Q: How does a nanobody grip a site that mixes exposed backbone, polar side chains and hydrophobic patches? The target is the Acinetobacter bleomycin resistance protein: MLINLIVLKVENIERSKNFYRQFGLEFQTEQHGNGPQHYSCMMNGLVFEIYPAATDLNNLTQNIRLGFHVENLVELLKNMIDIEKIILQPQLTSFGFRAVIMNHDRHIIELTERSK

The starting nanobody is: DVQLVESGGGLVQAGGSLRVSCAASGRTSSILNMGWFRQAPGKEREFVAAIILEYDFTYYADSVKGRFTISRDSAKNTVYLQMNSLKPEDTAVYYCAAEVEINNLLYLDESAYDYWGQGTQVTVSS

Backbone model:
């Protein structure tokens, strides 16, 4: 069994798309029927989507933690925008070389450097 | 409410070694990371080394890699900078810094650090 869909509802889809593009994700603009315009990214059978919360802030995705494997973690963090906090500075742990950040949407993002 | 006191600075000949120390007091259990920065006359303060206290992971500026070692004694709340193979260009005031408040800045950015010591002078003669 595999997760096949994640939807994040955010206040500003352009800002959040640009945040996640920093990890190398490529988004396409989509709209289904009468639904809102949103961004979609296909990742190995997983659809990762960014939707507007419209005017109802109660629809914002909160209390989420997402993990990504990345290349060159320290270099990525040096150039990354829209970090609200670095919760864990990049360091070697039992789970690998990783950092934990909070972005502008208050999503917790765990970044683990891909080993070779 | 963290106080940092550096010690161990002095005059040393090129090629020599020196160890500077930083003793922390106050709310030391709140310290997340510690760093060493230095400022030469007429220059901007620059990153030297940092230790991420959760797993004692260490970082170094390229100019000091292989020559300097940051370490700590958690029982004494003290961080050390062992400086070997010293060069005249290492002459500076060395500052200890502590990060207590989580922020959005990487460990090499001096603005990431909330508390600073008074500095200790290191002079390397040619």
């Amino acid at each position: 069994m595999l997760i096949n869909l994640i939807v994040l509802k955010v206040e500003n889809i352009e800002r959040s798309k640009n945040f996640y593009r920093q990890f190398g994700l490529e988004f396409q603009t989509e709209q289904h029927g009468n639904g809102p315009q949103h961004y979609s990214c296909m990742m190995n059978g997983l659809v990762f989507e960014i939707y507007p919360a419209a005017t109802d802030l109660n629809n914002l995705t909160q209390n989420i933690r997402l993990g990504f494997h990345v290349e060159n973690l320290v270099e990525l963090l040096k150039n990354m925008i829209d970090i609200e906090k670095i919760i864990l500075q990049p360091q070697l742990t039992s789970f690998g070389f990783r950092a934990v950040i909070m972005n502008h949407d208050r999503h917790i993002i765990e970044l683990t450097e891909r080993s070779k | 409410d963290v106080q940092l006191v550096e010690s161990g600075g002095g005059l040393v000949q090129a090629g020599g070694s020196l160890r500077v120390s930083c003793a922390a007091s106050g709310r030391t259990s709140s310290i997340l990371n510690m760093g060493w920065f230095r400022q030469a006359p007429g220059k901007e303060r620059e990153f030297v080394a940092a230790i991420i206290l959760e797993y004692d992971f260490t970082y170094y500026a390229d100019s000091v890699k292989g020559r300097f070692t940051i370490s700590r004694d958690s029982a004494k709340n003290t961080v050390y900078l062992q400086m070997n193979s010293l060069k005249p260009e290492d002459t500076a005031v060395y500052y200890c810094a502590a990060e207590v408040e989580i922020n959005n800045l990487l460990y090499l950015d001096e603005s990431a650090y909330d508390y600073w010591g008074q500095g200790t002078q290191v002079t390397v003669s040619s």

A: It must pair polar groups while covering greasy ones. Here its CDR3 loop hydrogen-bonds along a target strand and reaches a helix, while CDR2 covers the adjoining loop. All structures and binding effects are predictions from modelled interfaces, not measurements. Numbering is sequential along each chain, not by an antibody scheme.

Q: Each candidate is compared with the template, the best design so far. What does the mutation N33S do in CDR1?

A: It is predicted to bind more weakly. N33 only grazes target Q89, and the serine version has no reliable pose, so the cause is unclear.

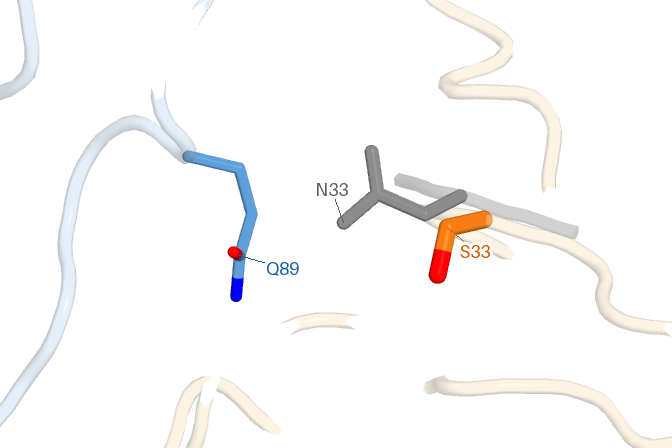
N33S beside target Q89, with the old side chain gray, the new one orange and the target blue. Each close-up shows one of several predicted models, with close polar atoms joined by dashes; the text goes by what most predictions agree on, which may be fewer bonds.

Q: And L105Y+Y107R, in CDR3?

A: Predicted affinity is far lower. Both original residues hydrogen-bond through their backbones to target Q89, and Y107 rests on target P90. The candidate cannot be placed confidently, and neither mutation can be blamed alone.

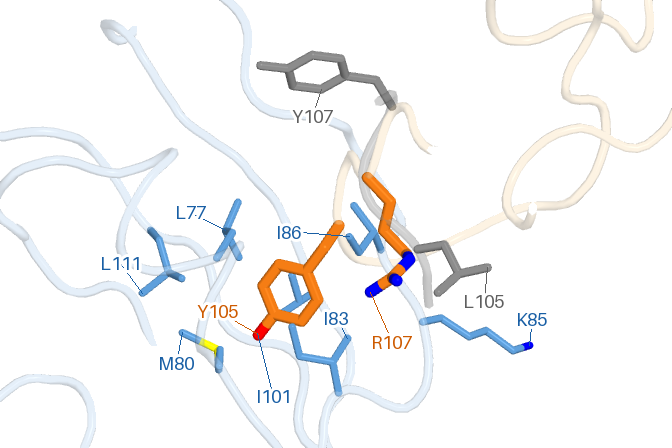
L105Y+Y107R laid onto the earlier pose, near target L77, M80, I83 and I86.

Q: What about E99Q+L105S, in the same loop?

A: This comes out ahead in the prediction and becomes the template. Position 99 still skims target Q89, S105 keeps the backbone bond to it, and binder N104 loses its bond to the target I83 backbone. Shedding a charge or an exposed greasy group might help, but the contacts don't explain the gain.

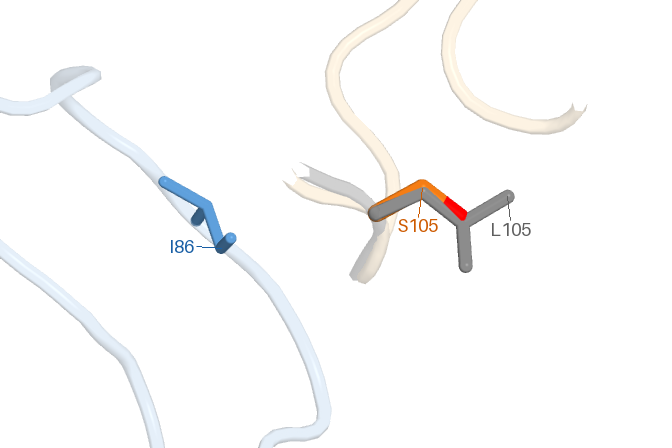
L105S with target I86.

Q: What if Y107F removes the hydroxyl?

A: That is expected to help, and it is carried forward. The backbone bond to target Q89 stays, while the ring goes from touching target V74 and P90 to Q89 and P90. A less polar ring plausibly suits this patch.

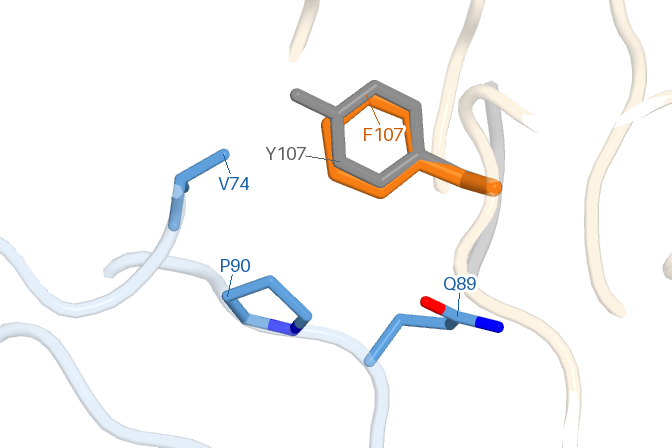
Y107F with target V74, Q89 and P90.

Q: How does N104F+L108V fare in CDR3?

A: It is expected to be a much weaker binder. N104 lies against target I83 and E84, whereas F104 reaches only E84. V108 still meets target K78. Despite new contacts elsewhere, binder Y59 loses its hydrogen bond to the target P90 backbone, suggesting a shifted fit.

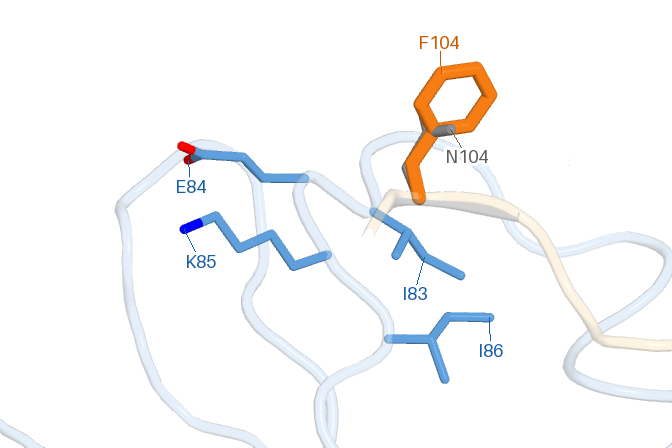
N104F with target I83, E84, K85 and I86.

Q: And N33M+E54T, across CDR1 and CDR2?

A: The pair is predicted to bind more tightly and joins the template. M33 settles against target Q89, which asparagine hardly reaches, and binder F107 trades target Q89 for V74. Position 54 stays marginal beside target L88 and Q91. Methionine's reach may matter, though its effect isn't isolated.

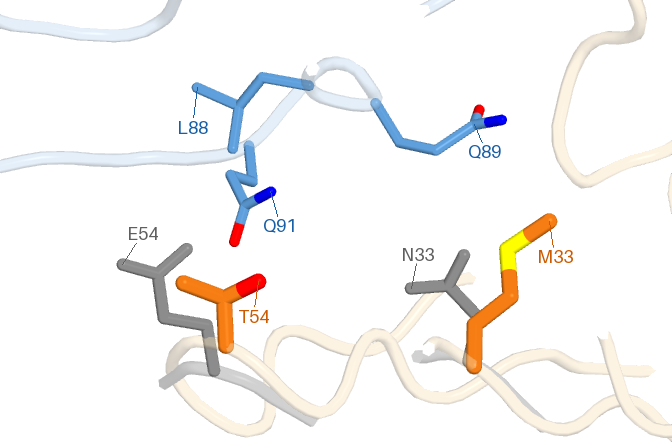
N33M+E54T with target L88, Q89 and Q91.

Q: What happens with Y55L+L108Y, in CDR2 and CDR3?

A: It comes out far behind in the prediction. Positions 55 and 108 still touch target T93 and K78, respectively, and T54 gains a hydrogen bond to target Q91. But binder Y59 and F107 lose packing against target P90 and V74, respectively, which may cost more.

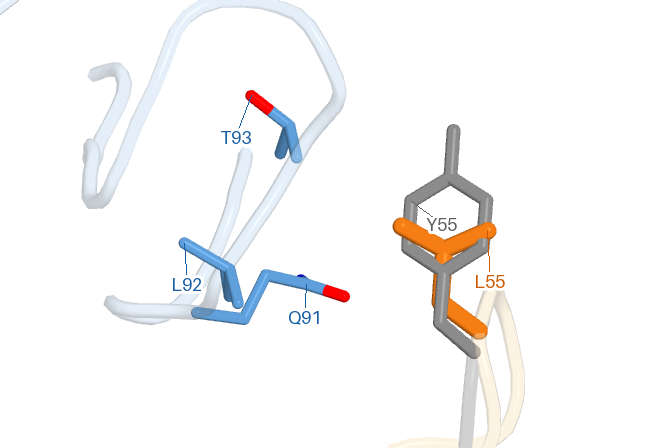
Y55L with target Q91, L92 and T93.

Q: What about N104I alone?

A: It is expected to hurt badly. Asparagine fits against target I83 and E84, while isoleucine yields no trustworthy pose. A branched, nonpolar residue may suit the loop's shape poorly.

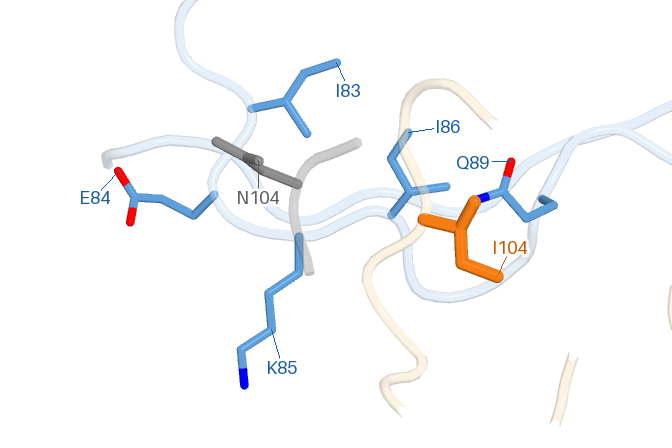
N104I laid onto the earlier pose, near target I83 through I86 and Q89.

Q: And F107L?

A: Predicted affinity is much lower. F107 covers target V74 and P90, and with leucine the binding arrangement is uncertain. Hydrophobicity alone seems insufficient without the broad, flat ring.

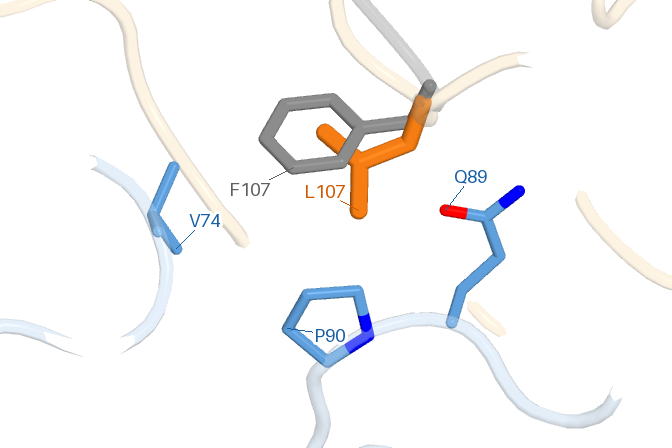
F107L with target V74, Q89 and P90.

Q: What does restoring tyrosine with F107Y do?

A: This candidate is predicted to bind far more weakly. The backbone bond survives, but the ring exchanges target V74 for Q89, and binder Y59 also leaves V74. Phenylalanine leads in both backgrounds despite differing contacts, so the hydroxyl itself may be costly to bury.

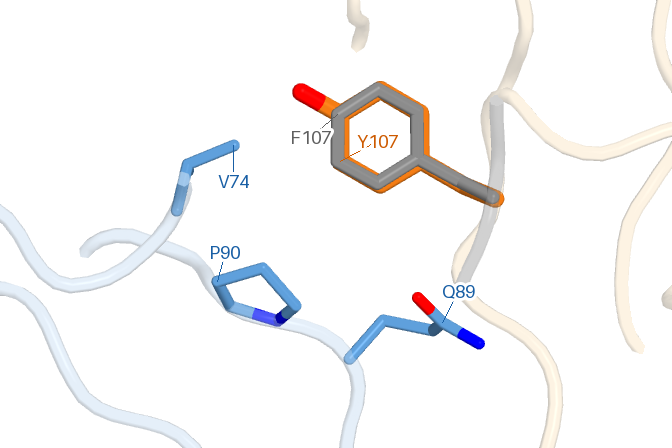
F107Y with target V74, Q89 and P90.

Q: How about F57Y+L106T, in CDR2 and CDR3?

A: It is expected to be a weaker binder. Y57 keeps phenylalanine's contacts with target Q91, L92 and F97. L106 spans target L77, K78, I86 and P90, while the smaller threonine retains only L77 and I86. That lost coverage is a plausible cause, though Y57 could contribute.

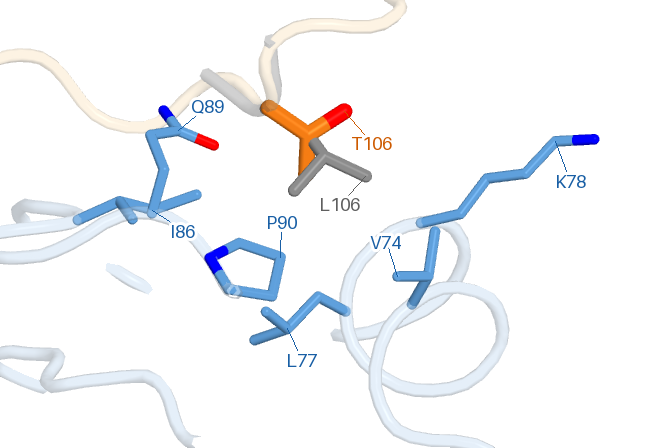
L106T with target L77, K78, I86 and P90.

Q: And F57S?

A: The prediction puts it far behind. Serine scarcely reaches target Q91 and L92 and misses F97, and binder Y59 stops resting on target P90. Removing the ring probably leaves this surface uncovered.

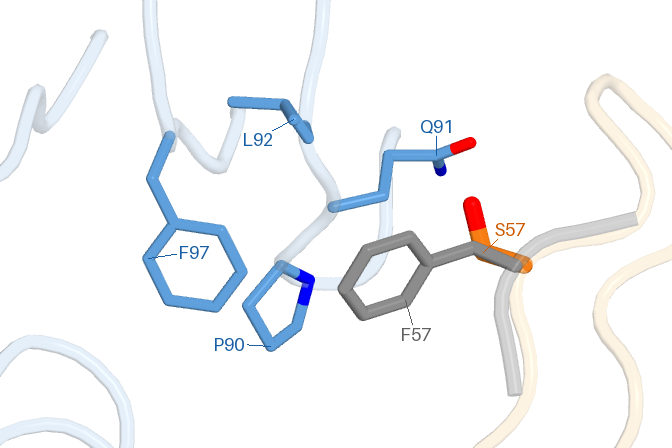
F57S with target P90, Q91, L92 and F97.

Q: What does F57N give?

A: Much lower predicted affinity. No dependable pose emerges, but a small amide presumably cannot replace a ring against target L92 and F97.

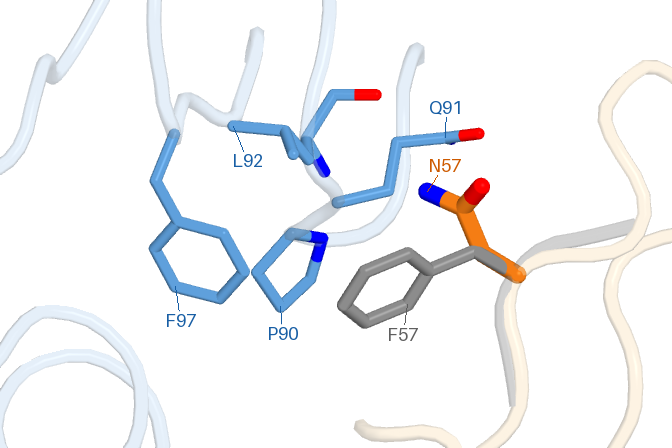
F57N laid onto the earlier pose, near target P90, Q91, L92 and F97.

Q: What about I52T+N103D, in CDR2 and CDR3?

A: The pair is expected to hurt. I52 touches target Q89 and Q91; threonine gives up Q89 and hydrogen-bonds to Q91. D103 preserves the backbone pairing with target I86. Lost packing or a negative charge near target E84 could be responsible.

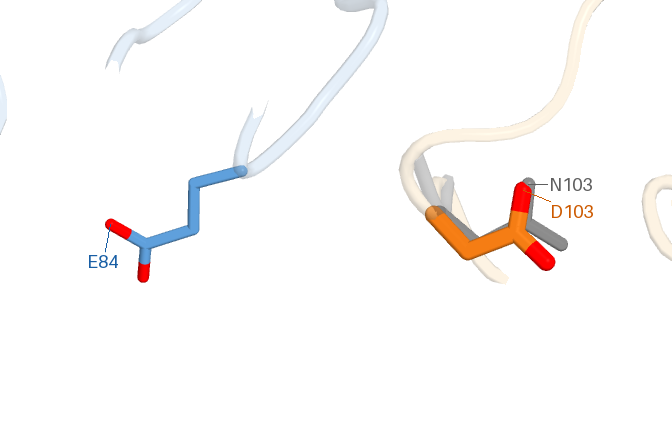
N103D with target E84.

Q: And F57L+L108G?

A: It is predicted to bind much more weakly. The ring against target Q91, L92 and F97 goes, as does the side chain against target K78. Reduced packing is a reasonable guess, with no credible pose to confirm it.

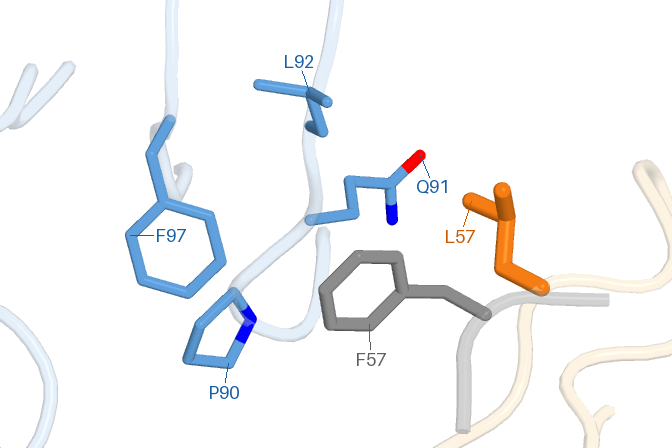
F57L with target P90, Q91, L92 and F97.

Q: How does S105G+L106P do?

A: It falls far behind in the prediction, and its placement is unresolved. Glycine loosens the backbone that bonds to target Q89, while proline constrains it and removes the leucine bridging the target's helix and strand. Either could distort CDR3.

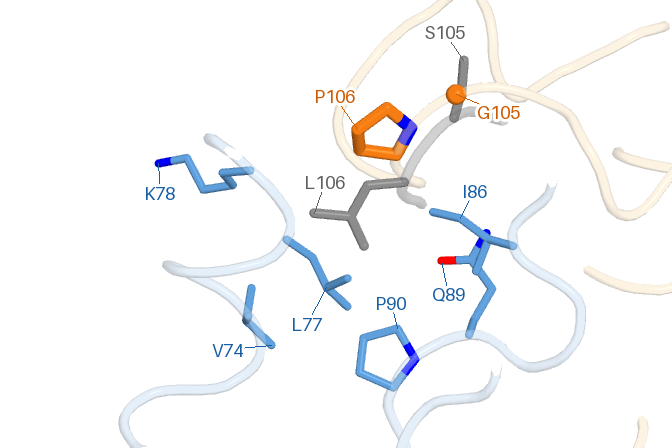
S105G+L106P laid onto the earlier pose, near target L77, K78, I86, Q89 and P90.

Q: What about N103S+F107P?

A: A far weaker binder is expected. The original residues make backbone bonds to target I86 and Q89, respectively, and the candidate has no convincing pose. Proline lacks both an aromatic ring and a backbone NH, a likely problem, although serine may share the blame.

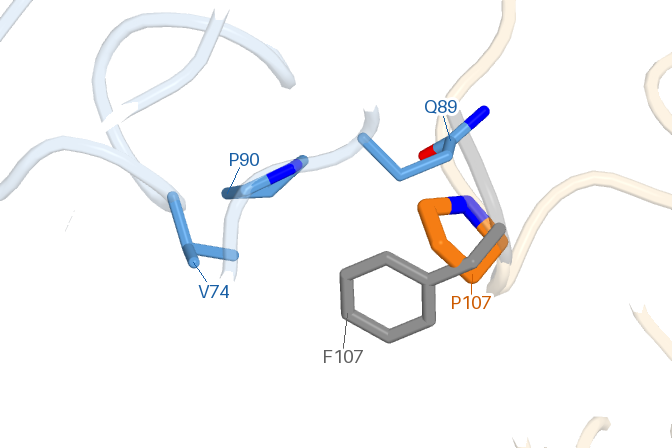
F107P laid onto the earlier pose, near target V74, Q89 and P90.

Q: And Y55G+N104L?

A: Predicted affinity is sharply lower. Y55 touches target T93 and N104 touches target I83 and E84, but neither replacement holds a consistent contact. Binder I102 also leaves target K85, suggesting a wider disturbance.

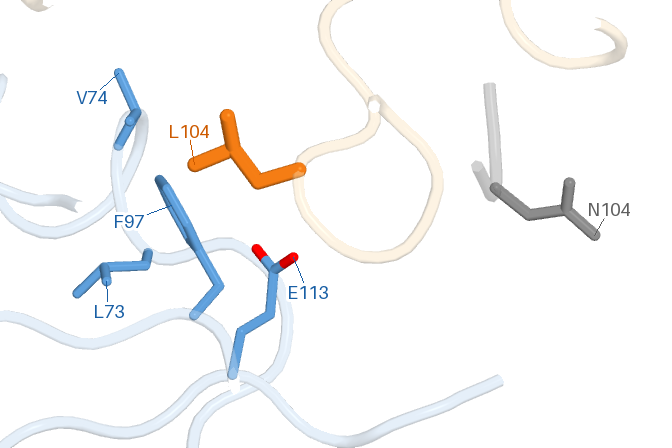
N104L with the old binder laid onto the new pose, near target L73, V74, F97 and E113.

Q: Which design is best overall?

A: The one carrying N33M+E54T+E99Q+L105S+Y107F. Its interface is confidently modelled, and it is predicted to bind far more tightly than the start: DVQLVESGGGLVQAGGSLRVSCAASGRTSSILMMGWFRQAPGKEREFVAAIILTYDFTYYADSVKGRFTISRDSAKNTVYLQMNSLKPEDTAVYYCAAQVEINNSLFLDESAYDYWGQGTQVTVSS

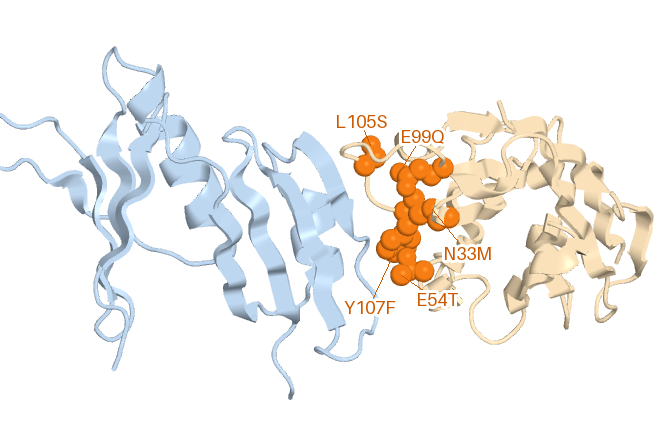
The final complex, with the target pale blue, the binder pale orange and side chains that differ from the start as orange spheres.

Q: So what does this target want from a binder?

A: The predictions favor a CDR3 whose backbone bonds to target I86 from position 103 and to target Q89 from 105 and 107, with serine sufficient at 105. Around those bonds, they favor leucine at 106 between helix and strand, and phenylalanine at 107 over target V74 and P90. In CDR2 they favor phenylalanine at 57 against target L92 and F97, supported by binder I52, Y55 and Y59. Binder M33, T54, Q99 and S105 have support only as paired mutations.

The predictions argue against small polar residues at 57, a hydroxyl or loss of the aromatic ring at 107, and hydrophobic replacements for N104. Glycine or proline in the contacting loops also fares poorly, though always alongside another mutation.